# Changes to an antibody Fv against an Arthrobacter ESAT-6-like protein

The starting design is an antibody Fv that lies across the helices of an ESAT-6-like protein from Arthrobacter. None of these binders has been made or assayed, so every structure and binding effect is a computed prediction.

Target: MAAAEGTFDPAICAPHGFEVHDLARRVAQCADEADGVLSQLGRLLMEQWQSPAGDAYRRTLAVHMGSLRNARDALQEASAVVTRHAMELAAVTRRGF

Starting design: VH: EVQLVESGGGLVQPGGSLRLSCAASGFDSDIYRRHWVRQAPGKGLEWVASIRRIFGTSYYADSVKGRFTISADTSKNTAYLQMNSLRAEDTAVYYCARLNYDPDPDGDDSSSYWGQGTLVTVSS VL: DIQMTQSPSSLSASVGDRVTITCRASQSIIFDLAWYQQKPGKAPKLLIYSFLFRASGVPSRFSGSRSGTDFTLTISSLQPEDFATYYCQQDKSYPLTFGQGTKVEIK

The two are predicted to dock like this:
């Protein structure tokens, strides 16, 4: 068994690119789930319910759908940024070691 | 009140380049997407490119992919469209837009904001 | 890519007429359909978002509806200021796409 003291361990200094890729994948999955919920809400607009109560329901739902759309879009873009970061770390590891 | 102002249009020869700018004044958030939409004389609207400023993620129409680059300067509340290898069919009024259904904290996601447009003419 | 096929390409109508414009998506977009109004020399103006909601300040004579992948803009009683070109636009997926436009003219 080799002692870690006094020897360089590349595993300690290596970037965690695979962990960052997994994070990006998990974030993208959250975006996909949000998109699924959006589709369900879009089917629940009850547009044939034409009354003041129905109008209030749809207005409230529209606010929530807008918020969820923003969250989905942000998650999709965050996943892309995290993926780019992982590729940059991988490039530094290849060059620096 | 959000206002978008385009600049940088003009006359250019085929194969040339132009850089369009889209500056926002008033409140604007980095999380909103900025779009370029063009309209050739007498024709309909055509989406060109989009960017979400906070992440720099960009998307392009097939007709401009590889020739145009959308970018943003988050410190200046400004988006850019770099247009290279211009062709006659790129002649159009170019609009900068925030085509947005995003909820505002005040609940106004029913807005879209468009600039006045900037004319790009690609002609010998 | 999702194509938006808009019809008619033009129509003539009188003040007071009921006008309908149809836009068909080549794939499901569920609710991600907007309607824009554009007057000559001006930028487009949002009328309807998420196929059925009126944008802020838009008169109640404008309404939107859907049936499957067919979307309809209705102007219940045409006014002089409504003579313009109308576009539908989908925002379900990239590339974002517009219909070809419908020009509404005075008869």

Numbering runs sequentially along each chain rather than by an antibody scheme. Binder residues are marked heavy-chain or light-chain; unmarked residues are the target's.

At one end of the interface, heavy-chain R52 forms salt bridges with D73 and E77, and heavy-chain F55 covers E77, A78 and V81. In the middle, heavy-chain Y101 leans on R69. Light-chain I30 and F31 sit around G42, while light-chain F51, L52 and F53 gather at L45. Further salt bridges join light-chain R66 to E47 and light-chain K92 to D35.

1. Heavy-chain F55L with light-chain K92R ranks better than the start and becomes the incumbent, the best design so far and the base for further changes. The leucine gives up A78 and V81 but stays against E77, which now has backbone hydrogen bonds with heavy-chain L55 and G56. The arginine keeps the D35 salt bridge and adds a hydrogen bond to S39, despite approaching the like charge of R72. The new polar contacts may explain the gain, but either change could be responsible.

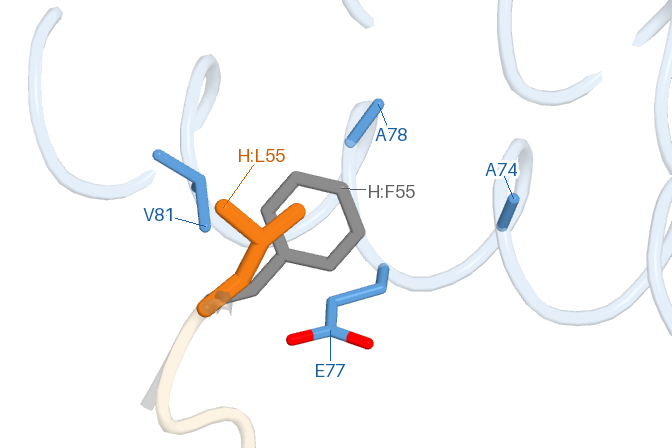
Heavy-chain F55L, with the old side chain gray, the new one orange, and target A74, E77, A78 and V81 blue. Each close-up shows one of several predicted models, with close polar atoms joined by dashes; a bond that most other predictions lack is treated as absent in the text.

2. Heavy-chain L99R with light-chain F53L has a positive predicted effect, and both are carried forward. Neither residue at heavy-chain 99 keeps in touch with the target. At light-chain 53, phenylalanine lies against R58 and A62, whereas leucine settles among R59, A62 and V63. The Fv shifts, bringing light-chain I30 onto L38 and light-chain F31 onto G66, while the heavy chain sheds some contacts with D73 and E77. Better seating of the light chain is a plausible reading, though the arginine could contribute indirectly.

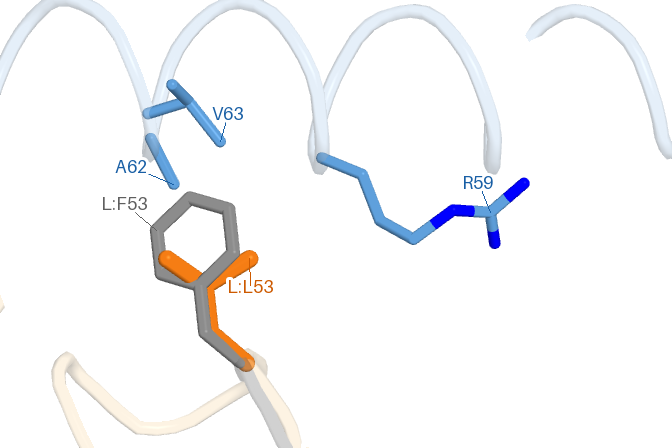
Light-chain F53L beside target R59, A62 and V63, with the old binder laid onto the new pose.

3. With heavy-chain D109Y and light-chain I30N, predicted affinity is much lower. The tyrosine reaches V63, where the aspartate has no lasting contact. However, the isoleucine's packing against L38 and S39 gives way to an asparagine that only grazes D35 and S39. The pose moves and light-chain F31 leaves G66. A polar amide is probably a poor substitute for hydrocarbon beside L38.

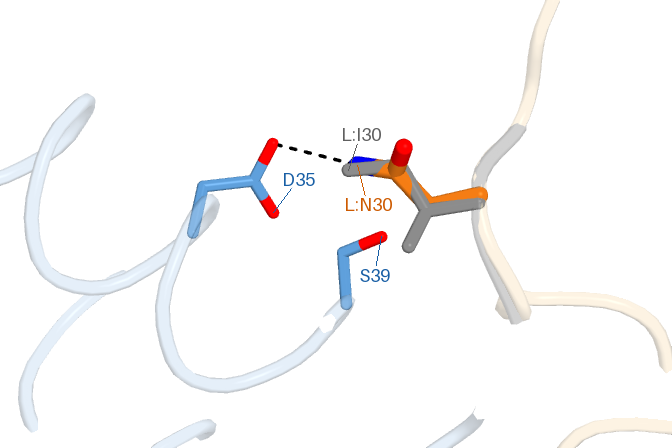
Light-chain I30N near target D35 and S39, with the old binder laid onto the new pose.

4. Heavy-chain L55T/D109Y ranks about level with the incumbent, which stays. Threonine trades the leucine's contacts with E77 and A80 for one with V81, and this time the tyrosine finds no stable partner. Both changes seem tolerable here, which points suspicion at the asparagine in variant 3.

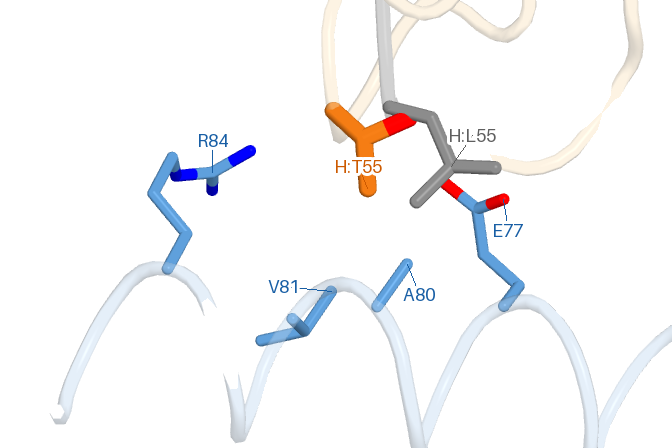
Heavy-chain L55T with target E77, A80, V81 and R84.

5. The predicted effect of heavy-chain N100D/D109Y is strongly negative. The contacts do not explain it: the tyrosine gains packing against A62 and V63 and hydrogen bonds to the backbone of A62 and G66, while heavy-chain 100 is disengaged before and after. The new aspartate might unsettle an already acidic CDR-H3, but that is conjecture.

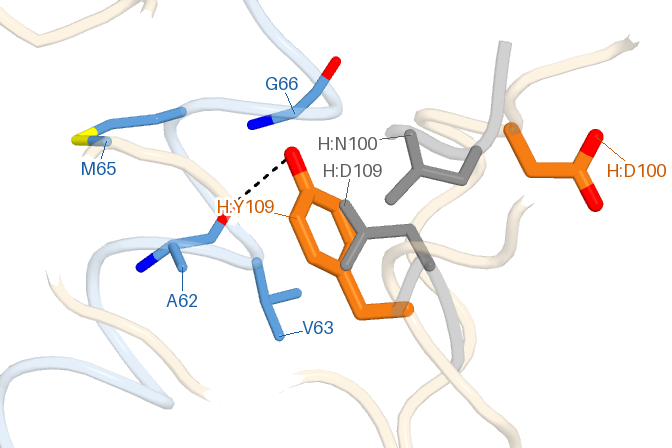
Heavy-chain N100D/D109Y with target A62, V63, M65 and G66, the old binder laid onto the new pose.

6. Heavy-chain L55W with light-chain R92L ranks far worse. Where leucine fits against E77 and A80, the bulky tryptophan merely skims the helix from A74 to V81. Removing the arginine breaks the D35 salt bridge, and light-chain I30 comes off L38. Either change could be costly, and a new salt bridge from light-chain D91 to R69 evidently does not compensate.

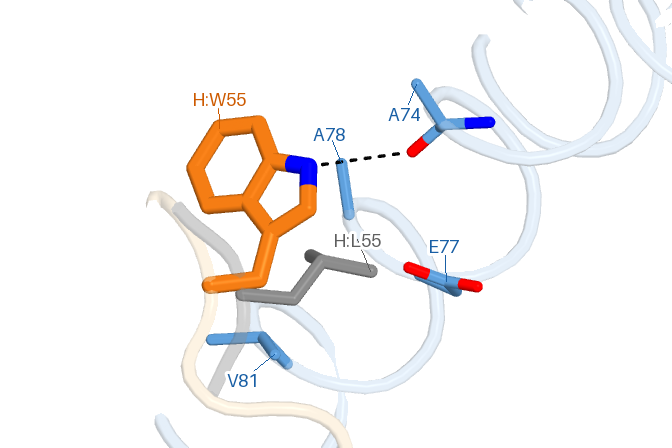
Heavy-chain L55W along target A74, E77, A78 and V81, the old binder laid onto the new pose.

7. Light-chain I30E/F31Y gives much lower predicted affinity. Glutamate hydrogen-bonds to S39 but abandons the isoleucine's contact with L38. The phenylalanine spans L38, M65, G66 and R69; tyrosine keeps L38 and M65 but otherwise meets G42. As the Fv moves, light-chain L53 also loses R59 and A62. Added polarity seems ill suited to this largely nonpolar patch.

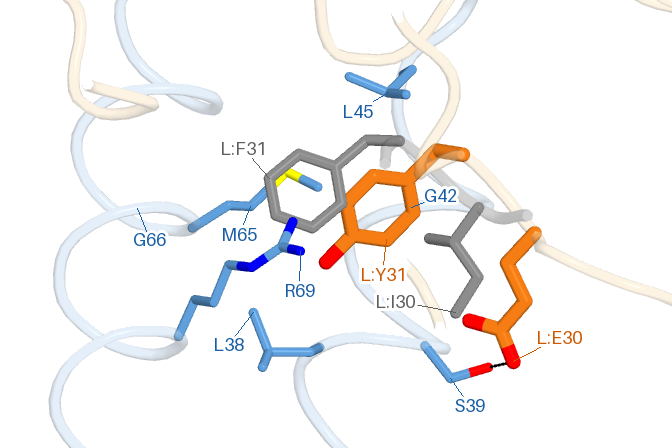
Light-chain I30E/F31Y among target L38, S39, G42, M65, G66 and R69.

8. Heavy-chain D109T with light-chain I30N ranks far worse than the incumbent. The threonine only brushes A62 and V63, and the asparagine retains just a trace of the packing at L38 and S39. In the altered pose the heavy chain gains contacts with N70 and D73, but light-chain F31 loses G66 and light-chain L53 loses R59. Both losses also occur in variant 3, suggesting the shared asparagine as their source.

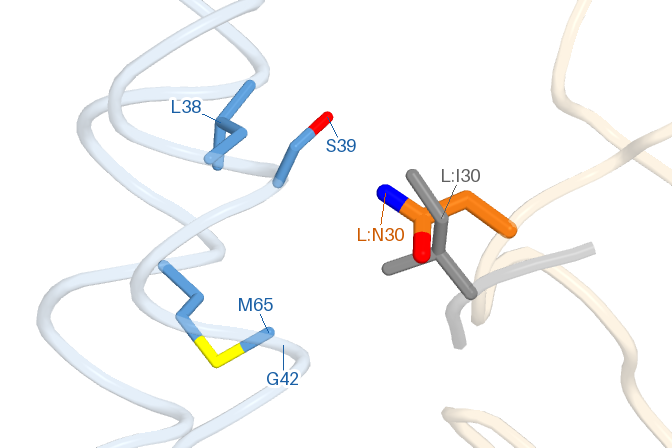
Light-chain I30N with target L38, S39, G42 and M65.

9. Light-chain S50Y/L53D has a large negative predicted effect. The serine's hydrogen bond to R69 is exchanged for a tyrosine lying on G66, and R69 pairs with light-chain D91. Aspartate hardly engages the R59, A62 and V63 surface that leucine covers. An acid might look attractive near R59, but the neighbouring alanine and valine offer nothing to replace the water around a carboxylate.

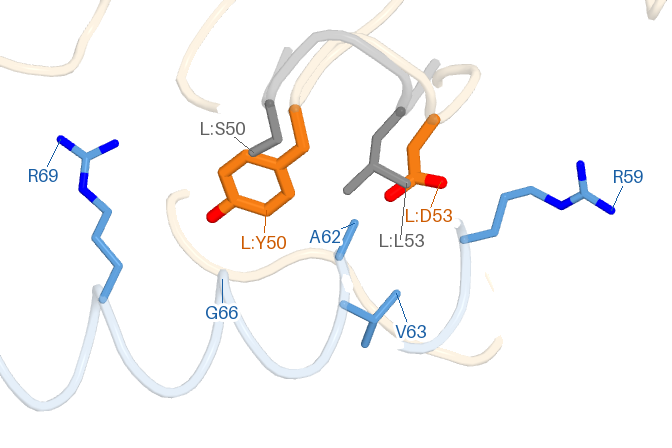
Light-chain S50Y/L53D with target R59, A62, V63, G66 and R69.

10. Predicted affinity is far lower for heavy-chain P103Y with light-chain I30T. In the incumbent, the proline rests on N70 and the isoleucine on L38 and S39. The variant cannot be placed reliably, so its contacts are unknown. Lost loop stiffness and lost hydrophobic surface are both possible causes.

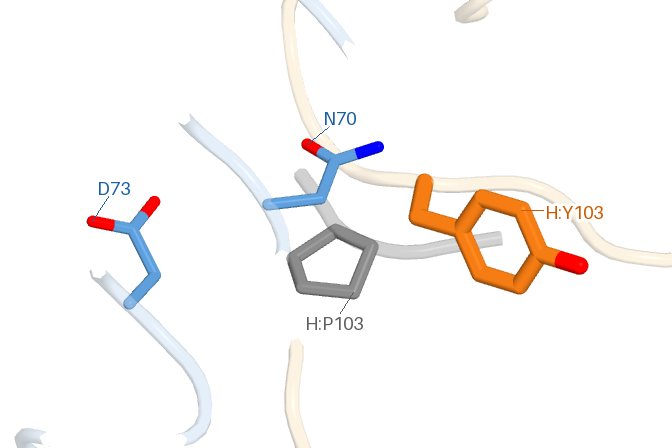
Heavy-chain P103Y near target N70 and D73, with the variant laid onto the incumbent's pose.

11. Light-chain I30L/L52Y ranks much worse. Its position on the target is uncertain, leaving no new contacts to interpret. Leucine moves the branch point of the side chain facing L38 and S39, while tyrosine puts a ring where light-chain L52 meets R58 and A62. Either could spoil the fit.

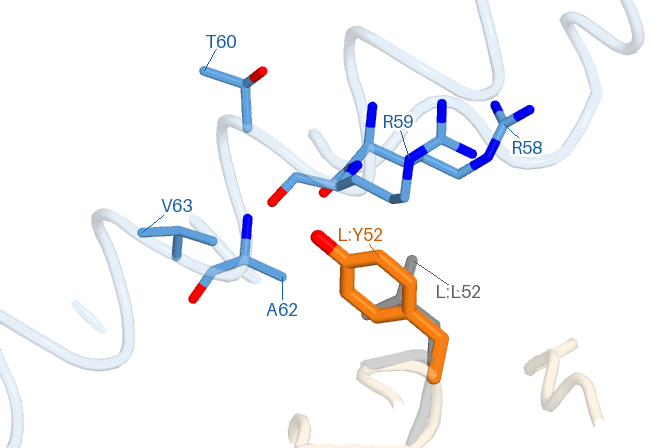
Light-chain L52Y near target R58, R59, A62 and V63, with the variant laid onto the incumbent's pose.

12. For light-chain F31S/F51L, the predicted effect is strongly negative. Leucine preserves the contact between light-chain 51 and L45. Serine, however, cannot fill the ring's place among L38, M65, G66 and R69, and makes only glancing contact with L45 and M65. The Fv shifts and light-chain I30 loses L38. The missing ring at light-chain 31 is the likelier cause, and heavy-chain gains at D73 and E77 do not rescue the variant.

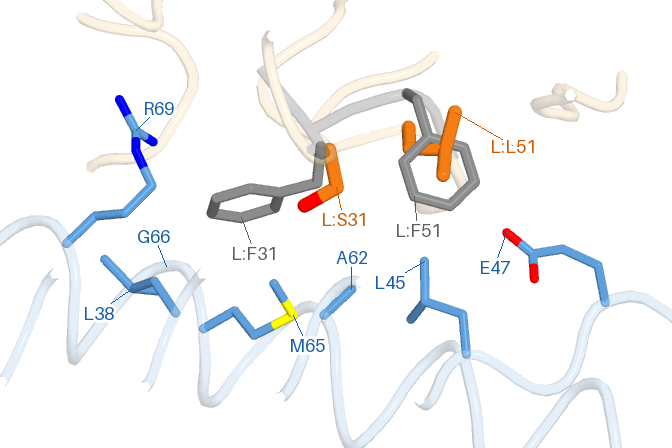
Light-chain F31S/F51L with target L38, L45, M65, G66 and R69.

13. Heavy-chain D104S with light-chain F31Y has much lower predicted affinity. The serine, replacing a disengaged aspartate, scarcely reaches V63. The tyrosine keeps M65 and hydrogen-bonds to R69, but no longer covers L38 or G66, and light-chain I30 loses L38 too. Together with variant 7, this suggests that even an added hydroxyl is hard to accommodate here.

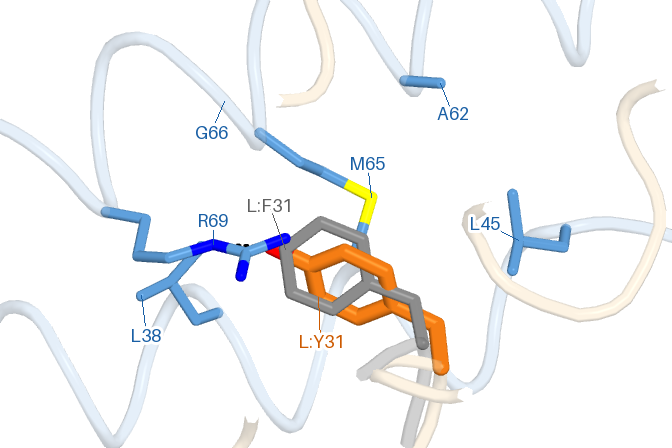
Light-chain F31Y among target L38, M65, G66 and R69.

14. Heavy-chain I54L with light-chain I30V leaves predicted affinity essentially unchanged, and neither is kept. The leucine drops marginal contacts with E77, V81 and R84. Valine holds S39 but not L38, while heavy-chain L55 picks up V81 and heavy-chain P103 picks up G66. Losing this L38 contact is therefore tolerable, perhaps because valine remains nonpolar and beta-branched like isoleucine.

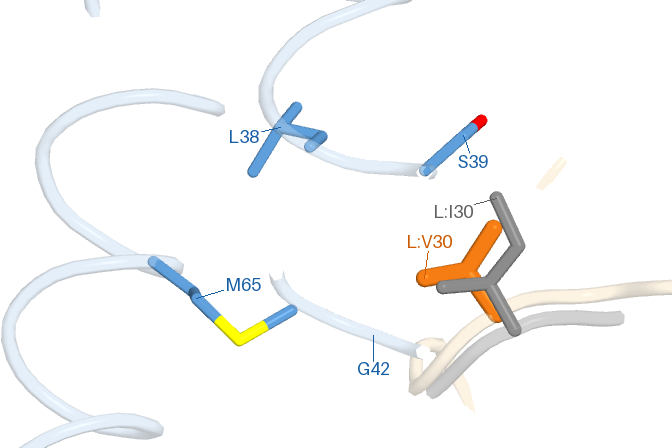
Light-chain I30V beside target L38, S39, G42 and M65.

15. Heavy-chain Y101L with light-chain I30Y ranks far worse. No dependable binding geometry emerges, so any explanation rests on the incumbent. One change removes the ring lying against R69, a favorable type of partner for arginine, and the other may crowd L38 and S39.

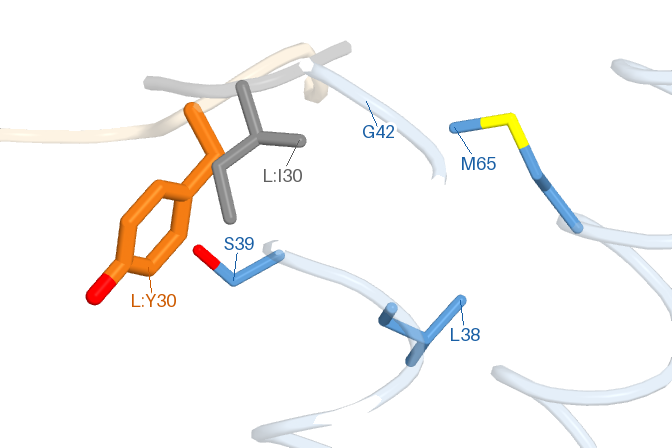
Light-chain I30Y with target L38, S39, G42 and M65.

16. With heavy-chain L55T and light-chain L52M, predicted affinity is higher, and this variant becomes the incumbent. Threonine stays against E77, releases A80 and gains a backbone hydrogen bond with R84. Methionine lies along R58 and R59, where leucine meets R58 and A62; its flexible chain may suit the aliphatic stems of the arginines. The same threonine appears in the neutral variant 4, which hints that methionine matters, but neither change is tried alone.

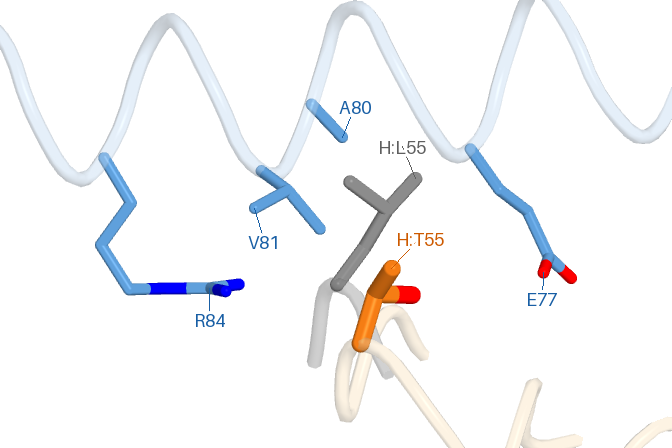
Heavy-chain L55T beside target E77, A80, V81 and R84.

17. Light-chain I30N/R54L has a strongly negative predicted effect. The asparagine replaces packing at L38 and S39 with a hydrogen bond to the L38 backbone. The leucine makes a backbone hydrogen bond with R59, where the arginine has no persistent contact. These bonds apparently fail to repay the lost packing, in keeping with the other variants carrying this asparagine.

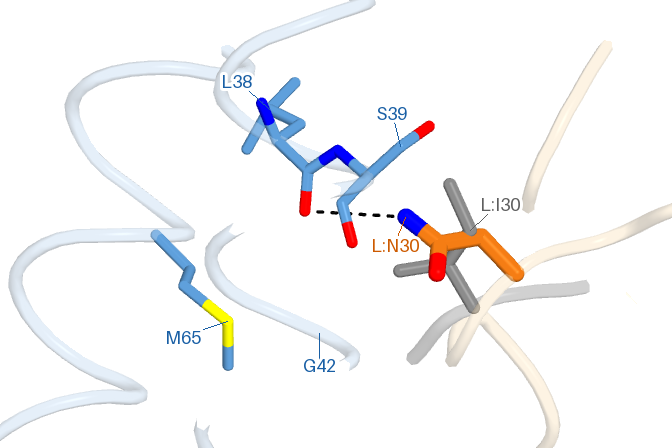
Light-chain I30N facing target L38, S39, G42 and M65.

18. Light-chain I30F/R92K ranks much worse than the incumbent. The modelled placement is too uncertain to assign contacts. Lysine forms the D35 salt bridge in the starting design, as arginine does in the incumbent, so a ring too large for the site at L38 and S39 is the more natural suspect. The return to lysine may also cost something.

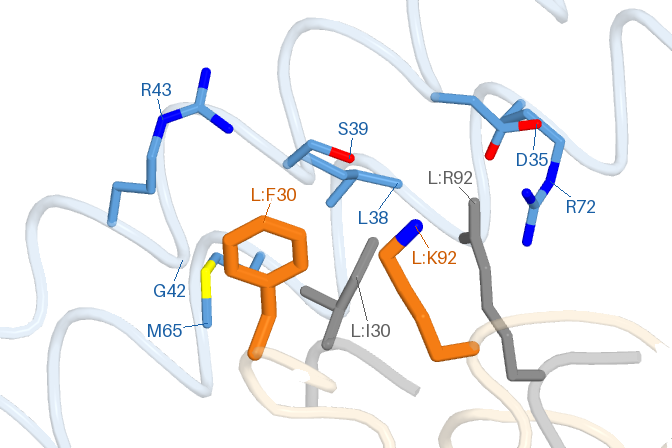
Light-chain I30F/R92K with target D35, L38, S39, G42 and R72.

The best design overall is variant 16, which ranks far better than the start and has a confidently predicted interface. It carries heavy-chain F55T/L99R and light-chain L52M/F53L/K92R.

Final design: VH: EVQLVESGGGLVQPGGSLRLSCAASGFDSDIYRRHWVRQAPGKGLEWVASIRRITGTSYYADSVKGRFTISADTSKNTAYLQMNSLRAEDTAVYYCARRNYDPDPDGDDSSSYWGQGTLVTVSS VL: DIQMTQSPSSLSASVGDRVTITCRASQSIIFDLAWYQQKPGKAPKLLIYSFMLRASGVPSRFSGSRSGTDFTLTISSLQPEDFATYYCQQDRSYPLTFGQGTKVEIK

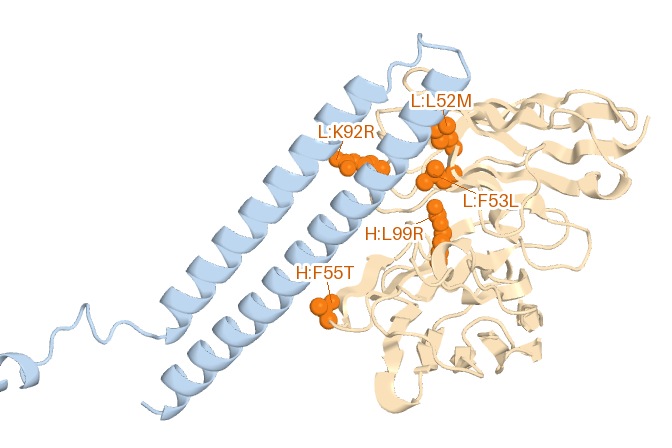
The whole final complex, with the target pale blue, the binder pale orange and side chains that differ from the start as orange spheres.

Because the changes come in pairs, preferences at single positions are inferences. Most clearly, the predictions favor closely fitted nonpolar cover around L38, M65 and G66: phenylalanine at light-chain 31, and isoleucine or valine at light-chain 30. They favor aliphatic side chains, methionine and leucine, at light-chain 52 and 53 against the stretch from R58 to V63, with light-chain F51 on L45. At heavy-chain 55, beside E77, threonine or leucine appears preferable to an aromatic ring.

Around this packing, the favored model matches the target's charges. Heavy-chain R52 pairs with E77, light-chain R66 with E47 and light-chain R92 with D35. Target R69 is held by a salt bridge from light-chain D32, a hydrogen bond from light-chain S50 and packing from heavy-chain Y101.

The predictions argue against polar or aromatic residues at light-chain 30, and possibly even leucine there. They also disfavor serine or tyrosine at light-chain 31, an acid at light-chain 53 and loss of the positive charge at light-chain 92. On this target, a variant that gains a hydrogen bond while disturbing the central nonpolar fit tends to have much lower predicted affinity.